Nanobody design against a DUF5615 domain-containing protein from Cytophagia

Target sequence: MKLLLDENVDVRFKFRFENTIHEVFTVRDMEWNGIKNGKLLQLAAEKGFNAFLCVDKNLPYQQNLTTLALPVIVLNVHRNVLPSLKQLLPDLLVLLNQTLKNQVYIVG

Starting nanobody (VHH): QVQLVESGGGSVQPGESLRLSCQASGRLSDFATVAWYRQAPGKQRELVARISSDGSTEYGDSAWGRFTISRDNTRNTVYLQMTSLNVEDTAVYYCNGFRNIDRANNILRVYWGRGTQVTVSS

The site combines a target strand (V104, Y105 and I106), a helical face (D91, V94 and L95) and a hydrophobic patch at Y61 and L65, with Q98, Q103 and G108 in adjoining loops. The nanobody's CDR3 runs along the strand, pairing with its backbone through L108 and V110, while framework residues Y37, R45 and W112 meet the helical face.

All structures and binding changes here are computed predictions, with no experimental observation behind them. Numbering is sequential along each chain rather than by an antibody scheme, and residues below belong to the nanobody unless marked as the target's. Each variant is compared with its parent, the best design up to that point.

1. N106T, in CDR3, is predicted to be harmless, with no real gain. N106 only grazes target Q103 and V104, whereas threonine rests on target L65 and makes a backbone hydrogen bond with target V104. N105 gains a hydrogen bond to target Q103 but leaves target L65, and L108 loses its packing on target Q103. The exchanges appear to cancel, and the starting design remains the parent.

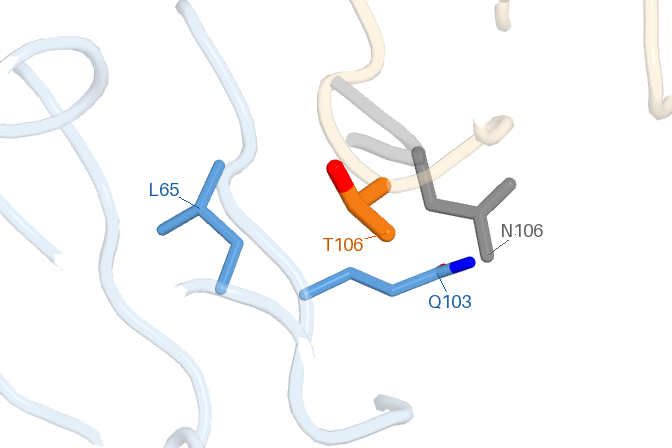
N106T near target L65 and Q103, with the old side chain gray, the new one orange and target residues blue. Here and below, any dashes link polar atoms that lie close in one sampled model; the description keeps to bonds found in a majority of the models.

2. N105V+N106I+I107V is predicted to weaken binding. V105 keeps the contact with target L65, and I106 settles against target Q103 as L108 loses it. V107, a carbon shorter than isoleucine, still meets target Y61, V104 and I106 but no longer reaches target L65. A less well filled patch is a plausible cause, though these CDR3 mutations cannot be judged separately. None is kept.

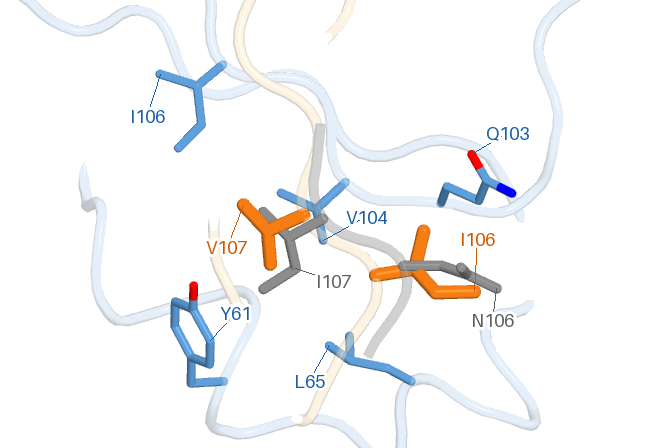
I107V and N106I with target Y61, L65, Q103, V104 and I106.

3. I107L makes the nanobody far less likely to bind, by the model. The parent's isoleucine sits among target Y61, L65, V104 and I106, but with leucine no reliable complex emerges. Leucine has the same size and similar hydrophobicity, so shape probably matters: isoleucine branches next to the backbone, which favors an extended strand and places its bulk differently. I107 stays.

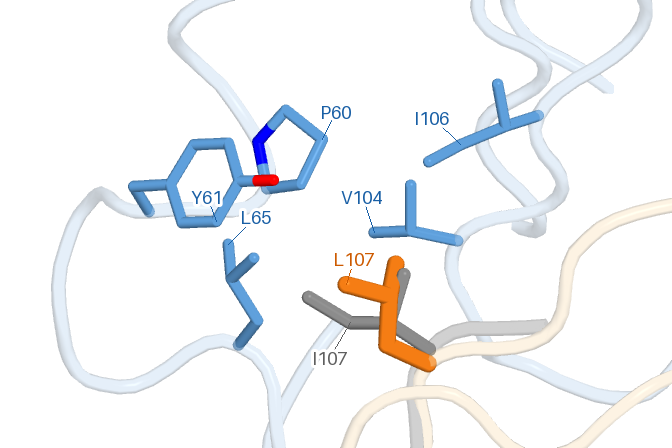
I107L among target P60, Y61, L65, V104 and I106.

4. R109M is predicted to be harmful and is dropped. This CDR3 arginine lies against target I106 and hydrogen-bonds to the backbone of target G108. Methionine preserves the packing but has no side-chain hydrogen-bond donor, which suggests that the arginine's polar tip contributes along with its stem.

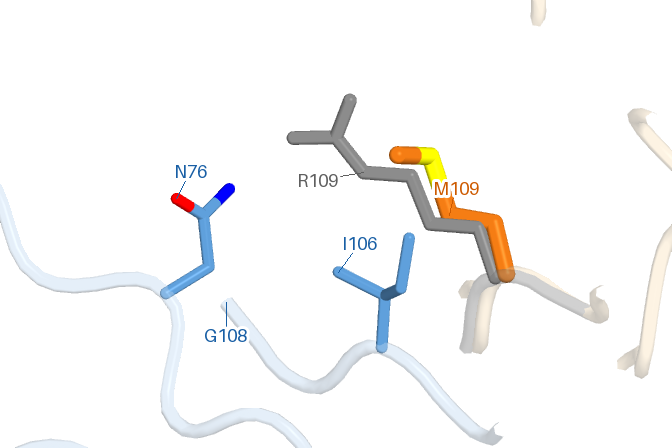
R109M beside target N76, I106 and G108.

5. T33Q, in CDR1, is predicted to strengthen binding and becomes the parent. Threonine has no consistent contact with the target, while the longer glutamine just reaches target Q98. An amide is a natural partner for another amide, since each can donate and accept hydrogen bonds, but so light a touch only partly explains the gain.

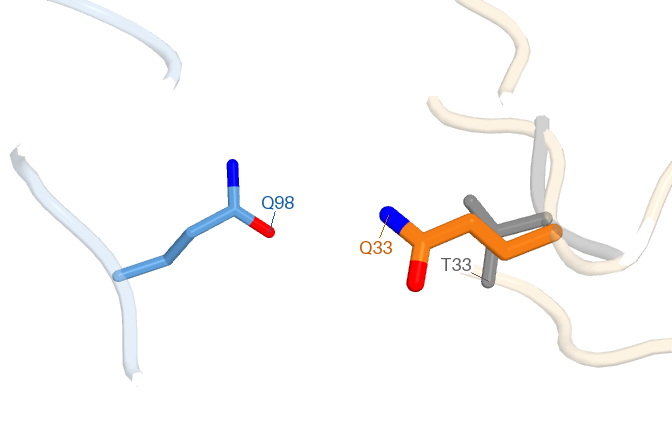
T33Q with target Q98.

6. With L108F, the model finds the nanobody less likely to bind. Phenylalanine retains the backbone pairing with target V104 and I106 and the contact with target Q103, but gives up leucine's packing on target Y105. V110 gains contact with target L95, while N106 loses the backbone hydrogen bond it makes to target V104 in this parent. The rigid ring seems to fit the strand's surface less well, and L108 is retained.

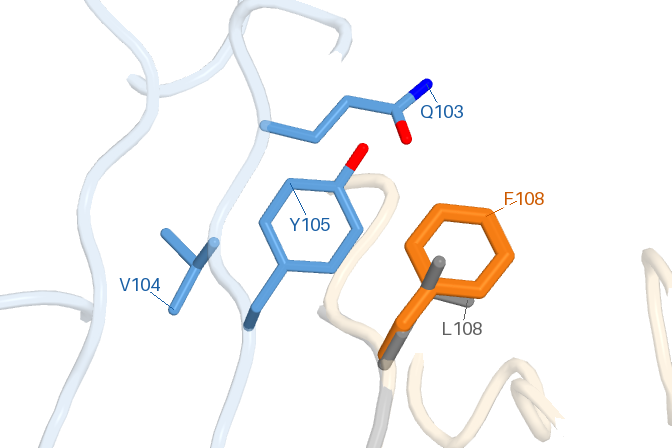
L108F against target Q103, V104 and Y105.

7. R50Y+L108K+V110Y is predicted to weaken binding severely and is discarded. In the parent, R50 in CDR2 brushes target Q98, and L108 and V110 pair with the target strand. The variant has no dependable pose from which to read new contacts. A charge beside target Y105 or a bulky ring at position 110 could disturb the pairing, but no single mutation can be blamed.

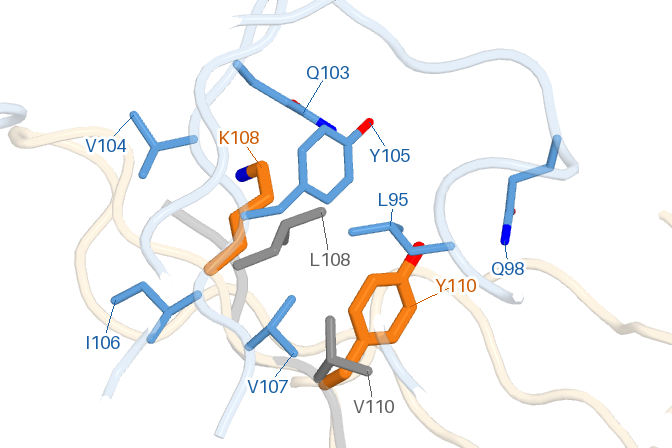
L108K and V110Y laid onto the parent's pose, with target L95, Q98 and Q103 through V107.

8. N106W is predicted to be harmful, so the parent stands. Tryptophan keeps the backbone hydrogen bond with target V104 and adds packing on target Q103. The contacts do not account for the decline, although threonine's neutral result hints that a small polar residue suits this position better than a large ring.

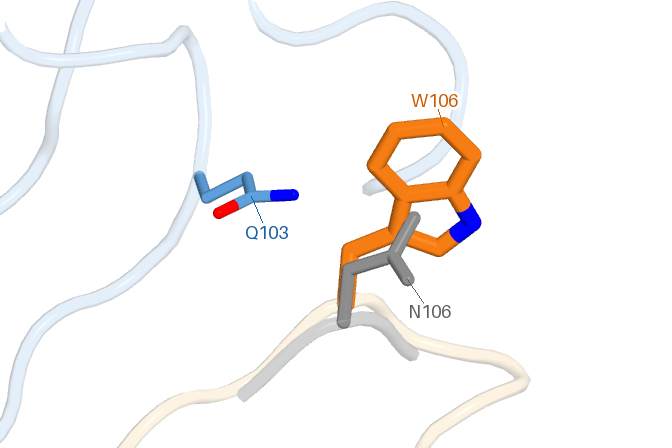
N106W next to target Q103.

9. For I107Q, binding is predicted to weaken sharply, and the mutation is rejected. As with leucine, the model cannot place the nanobody with confidence. Glutamine lacks isoleucine's branching and would bring a polar amide among target Y61, L65, V104 and I106, so it probably mismatches the patch in both shape and chemistry.

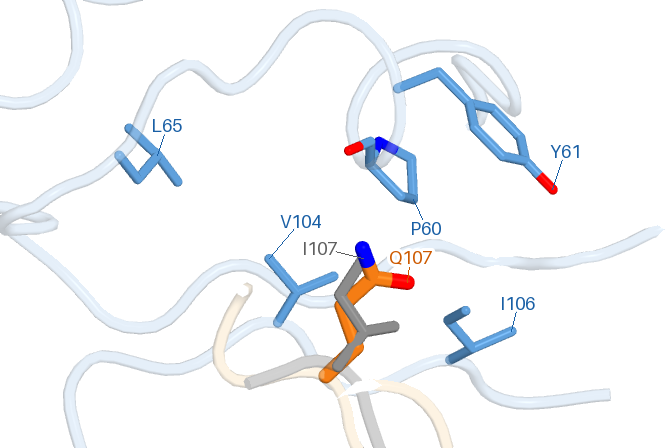
I107Q among target P60, Y61, L65, V104 and I106.

10. Q33D leaves the nanobody less likely to bind, by the model. Aspartate loses glutamine's light touch on target Q98. Y37 picks up a hydrogen bond to that residue, but N106 loses its backbone bond with target V104. Since neither threonine nor aspartate holds a contact here, reach may be what position 33 needs, and Q33 stays.

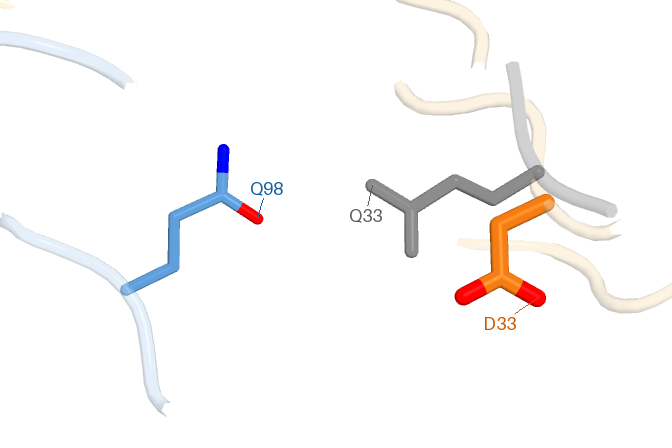
Q33D near target Q98.

11. R109G is predicted to weaken binding and is not carried forward. Removing the side chain eliminates the hydrogen bond to target G108 and most of the contact with target I106. New packing of V110 on target Y105 and V107 does not compensate. Both replacements at position 109 lose the same hydrogen bond, which supports a role for it, and glycine may also loosen the strand.

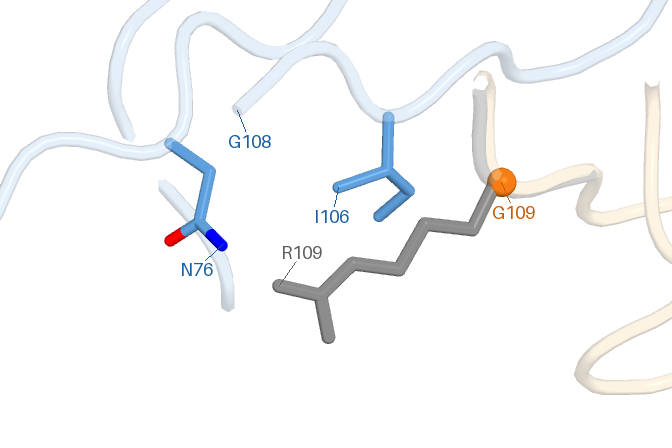
R109G beside target N76, I106 and G108.

12. R50E+D102E+N105P is predicted to be harmful and is set aside. The glutamates lose the faint contacts of R50 with target Q98 and of D102, in CDR3, with target Y61. Proline leaves target L65 and only skims target Q103. The nanobody also shifts, separating Y37 from target V94 and F98 from target Q98, and breaking the salt bridge between R45 and target D91. Proline's backbone constraint and the charge reversal are both possible causes.

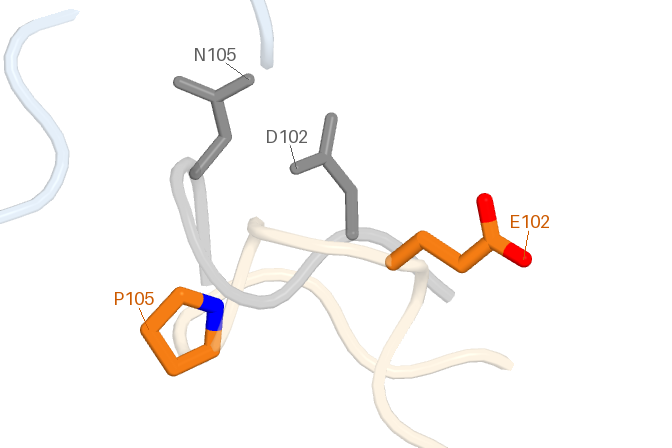
N105P and D102E, with the parent laid onto the variant's pose and no target residue close enough to draw.

13. By the model, D102R+N106L+L108M is less likely to bind than the parent, which is kept. R102 stays at the fringe of target Y61, as aspartate does. L106 adds packing on target L65 and T66, while M108 holds target Y105 but loses target Q103. The backbone pairing survives, so side-chain fit or the added charge may be responsible, though the combination leaves this unresolved.

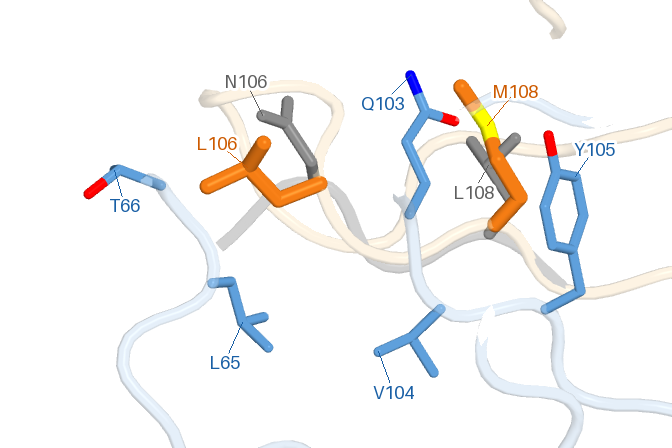
L108M and N106L with target L65, T66, Q103, V104 and Y105.

14. F98L, near the start of CDR3, is predicted to be helpful and joins Q33 in the parent. Phenylalanine contacts target L95, Q98 and Y105, whereas leucine retains only target Y105, and V110 now packs on target L95. The smaller side chain may let CDR3 settle better between the target's helix and strand, even though it touches less itself.

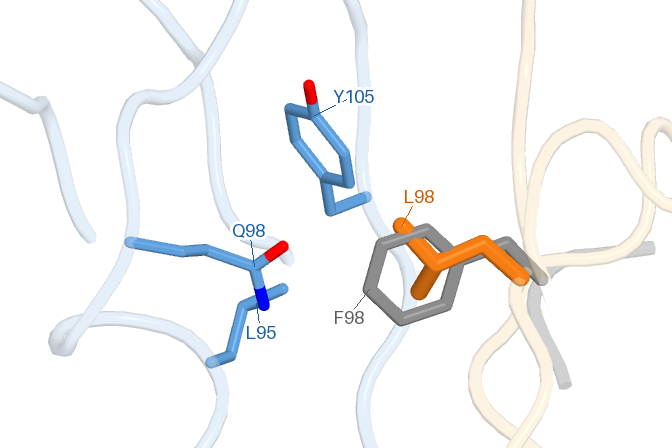
F98L with target L95, Q98 and Y105.

15. D54A+A104R+V110M is predicted to strengthen binding, and all three mutations are carried forward. Position 54 in CDR2 and position 104 in CDR3 make no lasting target contact before or after. M110 keeps valine's backbone bond with target I106 and packing on target L95, and extends to target D91. Packing on target Q103 passes from N106 to L108. Methionine's flexible reach is an attractive explanation, but it is not tested apart from the other mutations, which make the nanobody more positive.

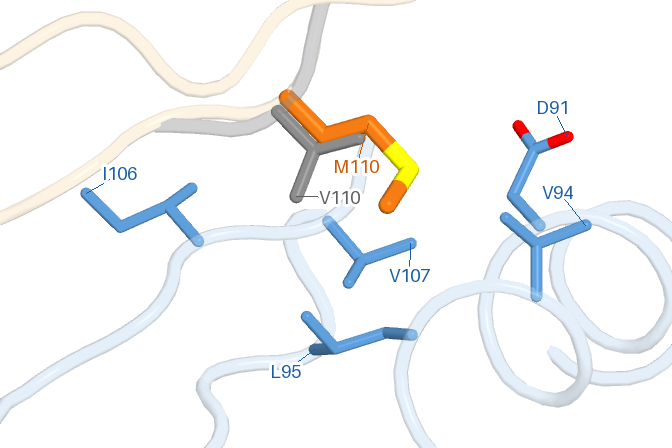
V110M with target D91, V94, L95, I106 and V107.

16. N105Y is predicted to leave binding essentially unchanged, and the parent is retained. Tyrosine keeps asparagine's contact with target L65 and also lies against target Y61. The extra aromatic contact brings no evident benefit, perhaps because this position is at the exposed rim of the patch.

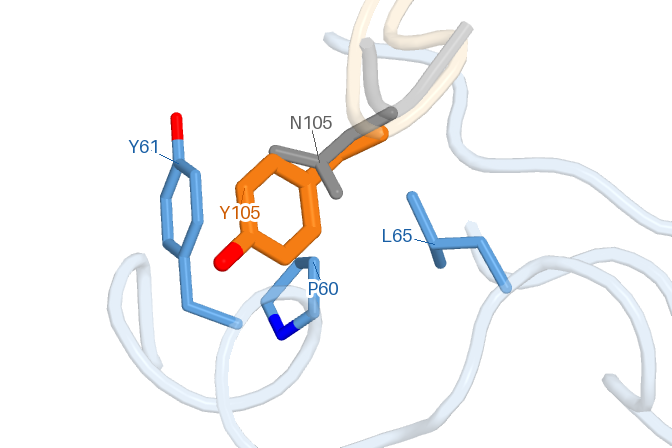
N105Y near target P60, Y61 and L65.

17. Q33S+N105L+I107Y is predicted to be very harmful and is rejected. Serine loses the hydrogen bond that Q33 makes to target Q98 in this parent, while L105 stays on target L65. Y107 keeps target V104 and I106 but trades target Y61 for target L65. The pose moves, and L108 comes away from target Q103. Earlier single mutations make positions 107 and 33 the likely sources, without showing how much each contributes.

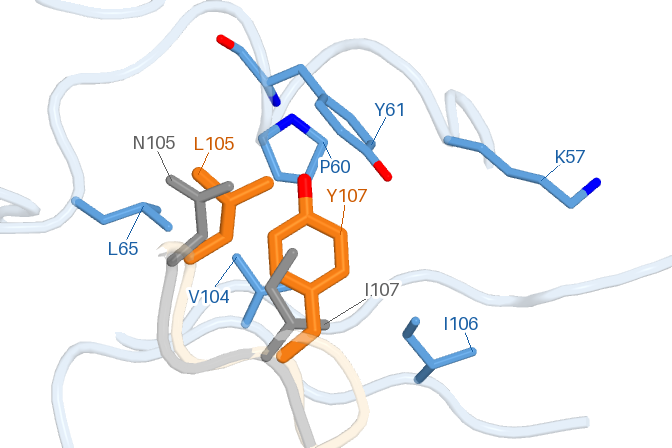
I107Y and N105L with target K57, P60, Y61, L65, V104 and I106.

18. N105K is predicted to be harmless but no improvement, so N105 stays. Lysine packs on target Y61 in place of target L65. With asparagine, tyrosine and lysine faring alike, this position appears to depend little on any one side-chain contact.

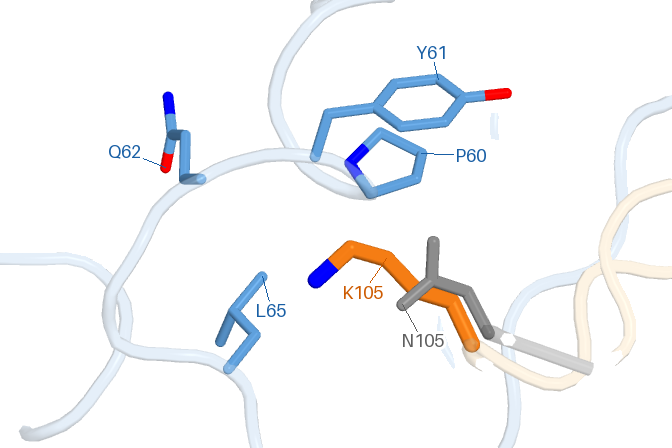
N105K near target P60, Y61, Q62 and L65.

The best design is variant 15, which carries T33Q+D54A+F98L+A104R+V110M. It has a confidently modelled interface and is predicted to bind much better than the starting nanobody.

Final nanobody: QVQLVESGGGSVQPGESLRLSCQASGRLSDFAQVAWYRQAPGKQRELVARISSAGSTEYGDSAWGRFTISRDNTRNTVYLQMTSLNVEDTAVYYCNGLRNIDRRNNILRMYWGRGTQVTVSS

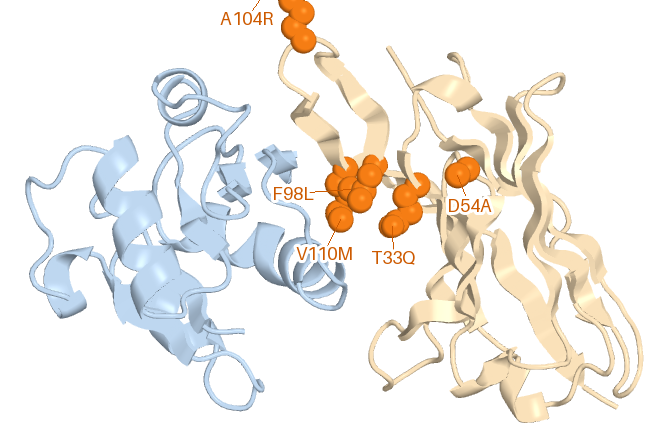
The final complex, with the target pale blue, the nanobody pale orange and the side chains that differ from the start as orange spheres.

The predictions favor a binder whose CDR3 pairs with the backbone of target V104 and I106 through positions 108 and 110. The most demanding position appears to be 107, where isoleucine fits against target Y61, V104 and I106 and even leucine is strongly disfavored. Leucine is preferred at 108, lying on target Q103 and Y105. Arginine is preferred at 109, where it both covers target I106 and hydrogen-bonds to target G108.

Toward the helix, the model favors leucine over phenylalanine at 98, which in the final design contacts target L95 and Y105. Methionine at 110 reaches target D91 and L95, although its benefit is predicted only together with A54 and R104. Glutamine at 33 supplies a polar partner long enough for target Q98, on which R50 also packs. Framework Y37 and W112 cover target V94, and W112 hydrogen-bonds to target D91, though neither is tested by mutation.

Position 105 accepts varied side chains, and 106 accepts asparagine or threonine. The predictions argue against replacing I107, removing the polar tip of R109, shortening Q33, or putting large aromatic rings at 106 or 108. Added contacts alone are a poor guide at this site, where fit along the paired strand appears to matter more.